The target was orotate phosphoribosyltransferase from Alphaproteobacteria: MSSETKLLLSDLARQIAEVATLEGEFVLRSGQVSARYFDKYSFEGLPHILRPLARAMSELLPPETEIIAGLELGGVPLVTAMSLETGLPAAFVRKEPKSYGTCRAIEGQNLTGRKVVFVEDVISTGGAVADALRLATQEGADVRAVVCAIWRGDDAPAIHAAPELPVYPVFTRADLEVQLGDQACQMESQ

The starting minibinder was: MEMTNKEALKYLEEIEKVVNENKEKIDKESSYPVKFMKVIIVLAREKLLENLGKPADPAFKSAMYELLKFLDDAGLAEGFEEVLKEVQ

In silico complex, binder last:
Amino acid sequence: MSSETKLLLSDLARQIAEVATLEGEFVLRSGQVSARYFDKYSFEGLPHILRPLARAMSELLPPETEIIAGLELGGVPLVTAMSLETGLPAAFVRKEPKSYGTCRAIEGQNLTGRKVVFVEDVISTGGAVADALRLATQEGADVRAVVCAIWRGDDAPAIHAAPELPVYPVFTRADLEVQLGDQACQMESQ
Amino acid sequence: MEMTNKEALKYLEEIEKVVNENKEKIDKESSYPVKFMKVIIVLAREKLLENLGKPADPAFKSAMYELLKFLDDAGLAEGFEEVLKEVQ
């Protein structure tokens, strides 16, 4: 990883952490509740954060990727921004099918025989990913990985119900906590 | 039927007008918040403006499909049926 790339990712993590702490509460990796709160809607709704985040997530895609599939809700703006960056077609995984159109839980693309990567914003346990994997596999998709913005699980990134599926996060919980702690210490000493 | 980026931009502007005129209804009735729709509109517009005369690539079709499907949650996709056919 180049020095320039490390600086861009650190600055992005800092921006995400700063925006997320404006709401007042933050759940730490230990499950401890702090006076800070992580509000993912605050950062996904900002073009100056969403665009570089989508670029960073796109760099994690396996080169054979044919379709990127965003999980409702937080994966949907990310997969769309990634599609705009890469030119890859996007699919959308709903929690519940709508009564119009195809009425399918997975919309936008035919996944049969295609190499698919799931996109999610925040993963803790991966239950939604496991559900989406079941549905996509039933349609004949070859799901190769999950790319997420933030892994908040306690251990190495993995989907408990699908441990063979690779999980590629841009950030872990620790990456964001370091930015908050470092900035707080720096501000007090400066 | 092949949509150009210029035609896609025209439809995106129509979608943006619906979003701006119906913010409260969308936030109440769609699972996809207005602020997400606005971010995608900004990103998509920038890409379309760079390439107005070219055929729309799958990424712009996917972005328009997303916006229209979530507007439909709030009953606001009426009148876009032809666009939905073209972006699927």

All structures and binding changes here came from a model's predictions, not from measurements.

The first mutant, I40Y, had a strongly unfavorable predicted effect on binding. Ile40, on the binder's second helix, had rested against the target's Pro77 and Thr80. With tyrosine there, the binder could not be placed reliably, so we can only infer that the ring was too bulky.

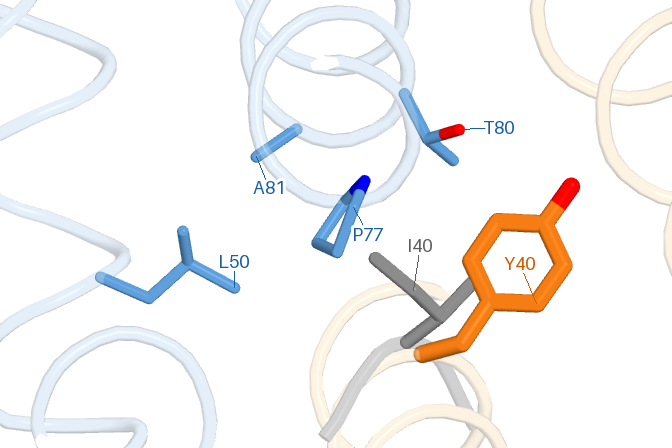
I40Y, with the old side chain gray, the new one orange, and target Leu50, Pro77, Thr80 and Ala81 blue. These views use one predicted model apiece and draw its polar contacts as dashes; the text counts only contacts that most of the models share.

Under Y32S, the modelled interaction was heavily disfavored. The binder's loop residue Tyr32 had covered target Val76 and Pro77. Serine made no lasting contact, and binder Ile40 also lost Pro77. A small polar group probably left this hydrophobic patch uncovered.

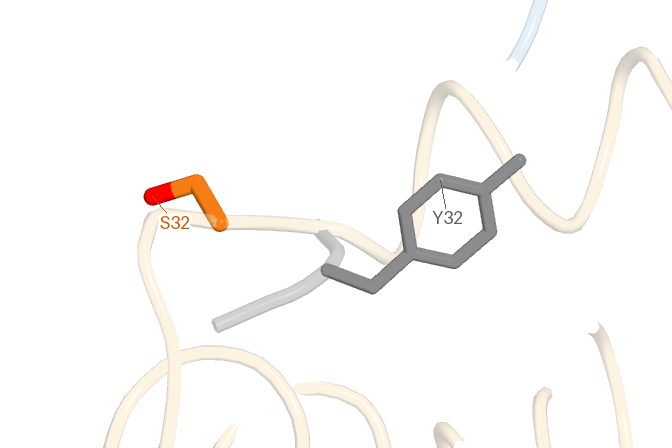
Y32S, with the old binder laid onto the new pose.

A59G was predicted to enhance affinity, and it became the parent sequence. Ala59, on the binder's third helix, had sat against target Ser83, Leu84 and Gly87, which glycine only grazed. Less contact hardly explains a gain, though removing the methyl group may have let the backbones settle together.

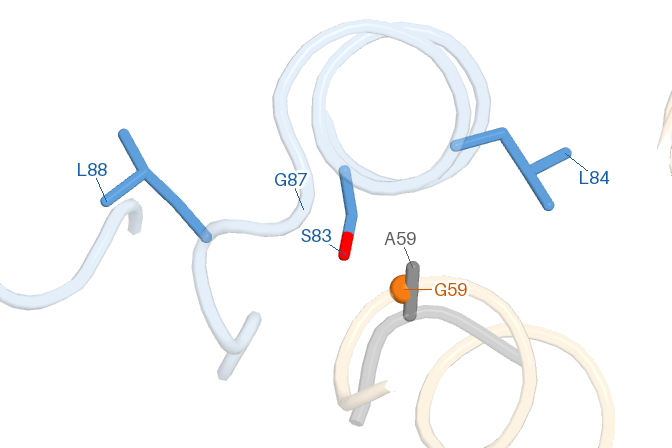
A59G beside target Ser83, Leu84, Gly87 and Leu88.

For G59N+D72W, the computed effect on binding was very unfavorable. On the third helix, Asn59 merely brushed target Gly87. Binder Asp72 had formed a salt bridge with target Lys98 and a backbone hydrogen bond to Tyr100, whereas tryptophan found no stable partner. Binder Phe70 did reach target Arg94. Either swap could have caused the drop.

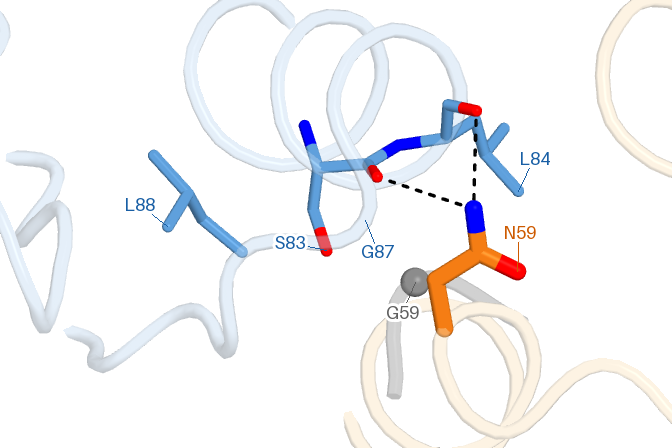
G59N beside target Ser83, Leu84, Gly87 and Leu88.

With V39H, association was expected to be strongly disfavored. Val39, on the second helix, had nestled against target Gly45, Leu46, Pro47 and Leu50. Histidine hydrogen-bonded to the Gly45 backbone but gave up Leu46 and Leu50, while binder Lys35 and Val42 lost target Tyr41 and Pro47, respectively. The ring apparently pushed its neighbors away.

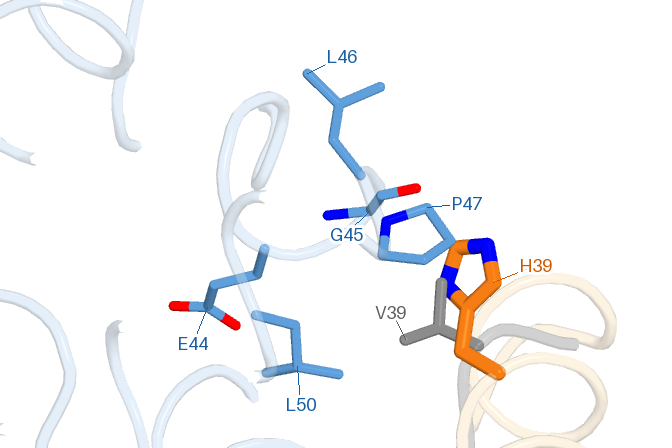
V39H among target Gly45, Leu46, Pro47 and Leu50.

The prediction for E46A+D73Q was sharply reduced affinity. Binder Glu46 had paired with target Arg51, and binder Asp73 with target Arg94 and Lys98. The swaps removed a negative charge from each contacting helix, and no dependable pose emerged. Lost salt bridges were a plausible cause, but this mutant could not separate the two swaps.

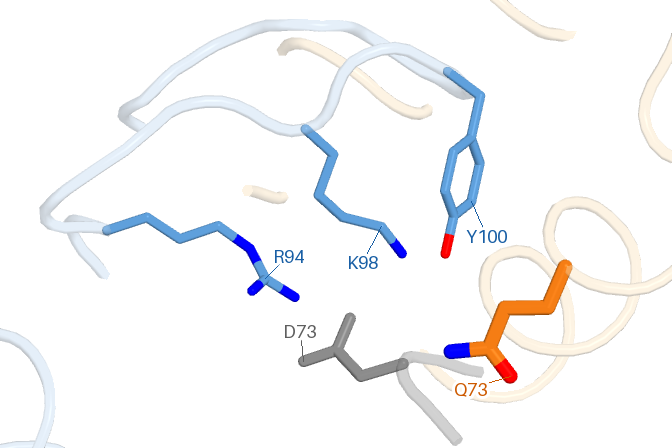
D73Q laid onto the earlier design's pose, near target Arg94, Lys98 and Tyr100.

V39A+A44S had a favorable effect on modelled binding, and both swaps entered the parent sequence. On the second helix, Ala39 kept target Gly45 and Pro47 while releasing Leu46 and Leu50, and Ser44 only skimmed target Leu84, where alanine had packed. Elsewhere, the losses included binder Glu66's hydrogen bond to target Thr80 and binder Asp72's salt bridge. These contacts left the improvement unexplained.

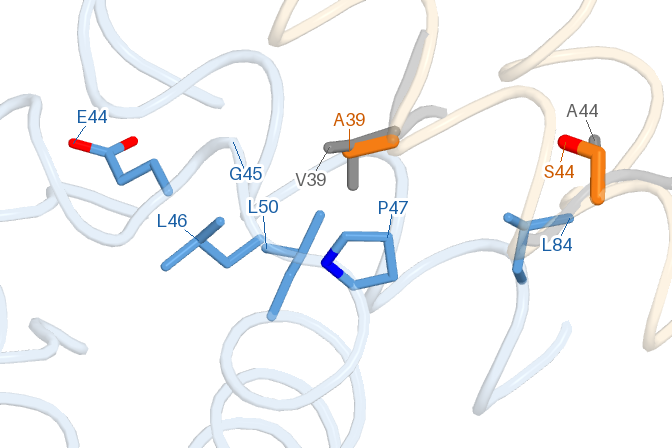
V39A+A44S with target Gly45, Leu46, Pro47, Leu50 and Leu84.

Under E66I, the computed interaction was favored, and the swap joined the parent sequence. Glu66, on the third helix, had lain against target Val76, Thr80 and Phe92. Isoleucine kept just Phe92, but binder Ile40 gained target Ala81, Ser44 settled onto target Leu84, and Gly59's backbone bonded to target Ser83, although some other contacts went. Taking a charge out of largely nonpolar surroundings probably helped.

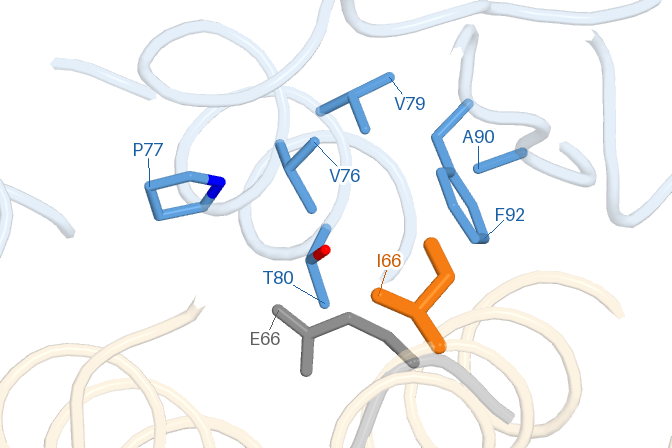
E66I near target Val76, Thr80, Ala90 and Phe92.

F70Y came out as roughly neutral for predicted affinity, so the parent sequence stood. Phe70, on the third helix, had touched target Val76 and Phe92. Tyrosine preserved both and hydrogen-bonded to target Glu72, but binder Ser31 lost its own bond to that glutamate. It may have been an even trade.

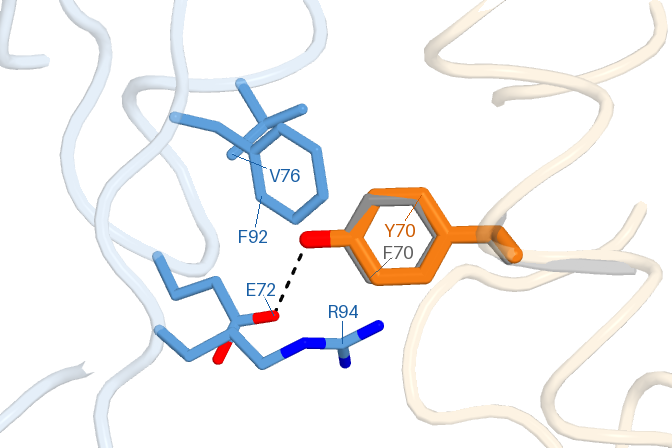
F70Y with target Glu72, Val76, Phe92 and Arg94.

The expected effect of F36T on binding was unfavorable. From the second helix, Phe36 had spanned target Tyr41, Glu44, Gly45, Leu73 and Pro77. Threonine reached only Pro77, and binder Ile40 slipped off target Ala81. So broad a surface seemed to need a broad side chain.

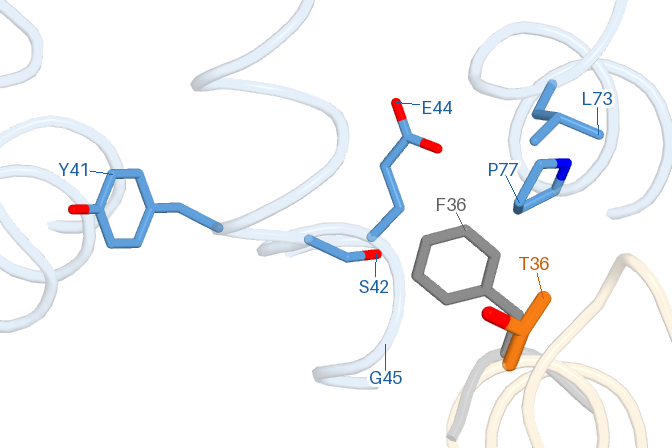
F36T among target Tyr41, Glu44, Gly45, Leu73 and Pro77.

With A39L, interaction was predicted to be disfavored. Leucine added target Leu50 to alanine's Gly45 and Pro47, but binder Phe36 lost target Leu73, and binder Ile40 lost target Pro77 and Ala81. As with histidine, extra bulk here appeared to come at the neighbors' expense.

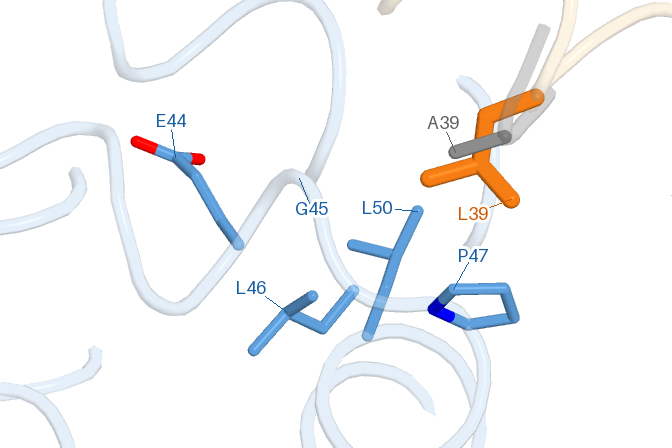
A39L beside target Gly45, Pro47 and Leu50.

E46K was modelled as about affinity-neutral and was not kept. That may surprise you, because a salt bridge with target Arg51 gave way to adjacent positive charges. Lysine still lay against the arginine, however, and binder Lys47 gained packing with target Leu84. Perhaps the bridge had contributed little, as often happens when water screens charges.

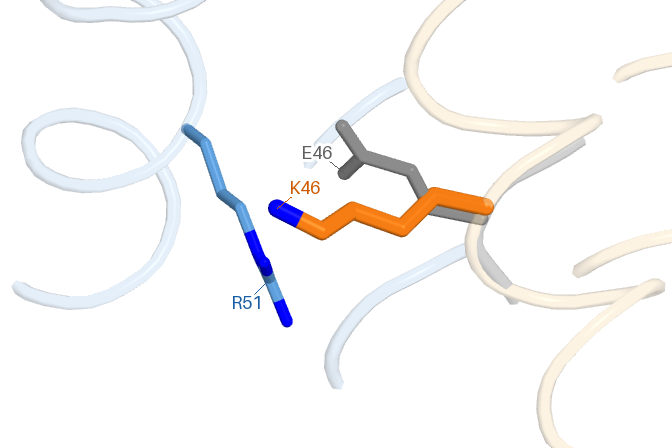
E46K next to target Arg51.

For I40H+I66Y, the predicted effect on binding was severely unfavorable. Binder His40 retained target Thr80 but lost Pro77 and Ala81. Binder Tyr66 extended beyond isoleucine's Phe92 contact, hydrogen-bonding to the target backbone at Ala90, Ala91 and Phe92, while binder Asp73 lost its bridge to target Arg94. I40Y gave us reason to suspect position 40, but neither swap was tested alone.

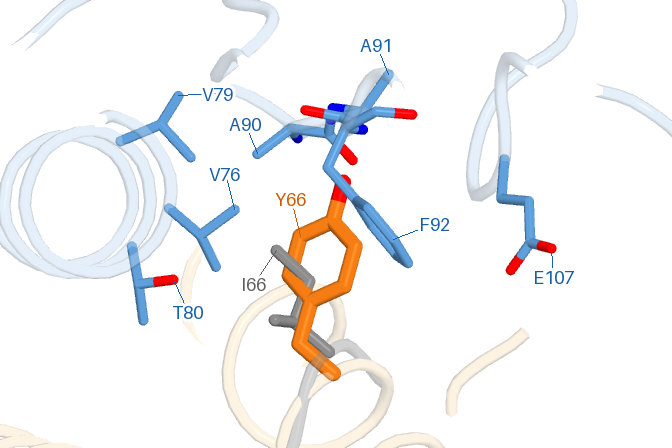
I66Y alongside target Ala90, Ala91 and Phe92.

Under P58E, the computed interaction was essentially unaffected, and proline stayed. Both residues leaned on target Pro89 from the third helix, which suggested a tolerant position.

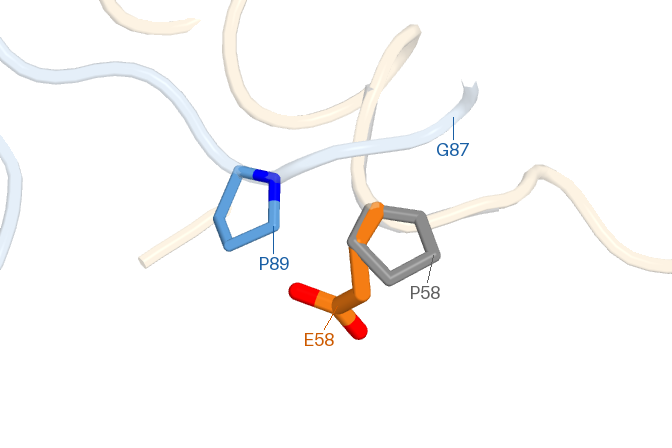
P58E near target Gly87 and Pro89.

S44A was also about neutral for predicted affinity, leaving the parent sequence unchanged. Serine and alanine both rested on target Leu84. Since undoing A44S made little difference, the earlier gain from V39A+A44S most likely belonged to V39A.

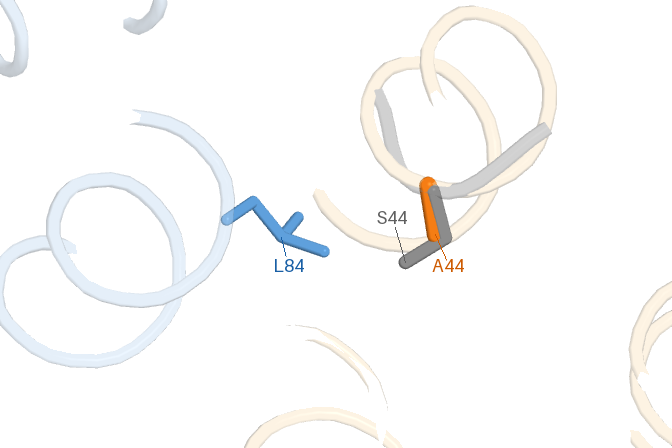
S44A beside target Leu84.

The best design overall, predicted to bind far better than the start, carried V39A+A44S+A59G+E66I: MEMTNKEALKYLEEIEKVVNENKEKIDKESSYPVKFMKAIIVLSREKLLENLGKPADPGFKSAMYILLKFLDDAGLAEGFEEVLKEVQ

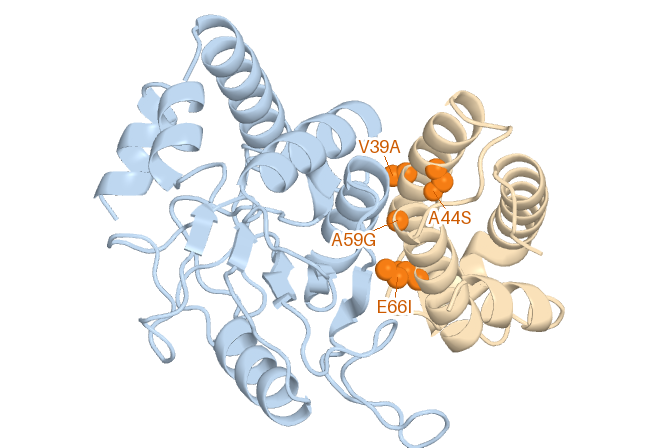
The final complex, with the target pale blue, the binder pale orange, and side chains that differ from the start as orange spheres.

So what did this target want from a binder? The predictions favored nonpolar coverage around its Val76 and Pro77, supplied by aromatic rings at binder positions 32 and 36 and isoleucine at 40. Against target Phe92, they preferred isoleucine to glutamate at binder position 66 and accepted phenylalanine or tyrosine at 70. They also favored small residues facing the target's loops, alanine at 39 and glycine at 59.

Binder positions 44, 46 and 58 tolerated the single swaps tried. Keeping the binder's aspartates at 72 and 73, near target Arg94 and Lys98, looked prudent, though that evidence came only from double mutants. The predictions argued against shrinking the rings at 32 and 36, enlarging 39, or putting a ring at 40, and against buying a new hydrogen bond at the price of the surrounding packing.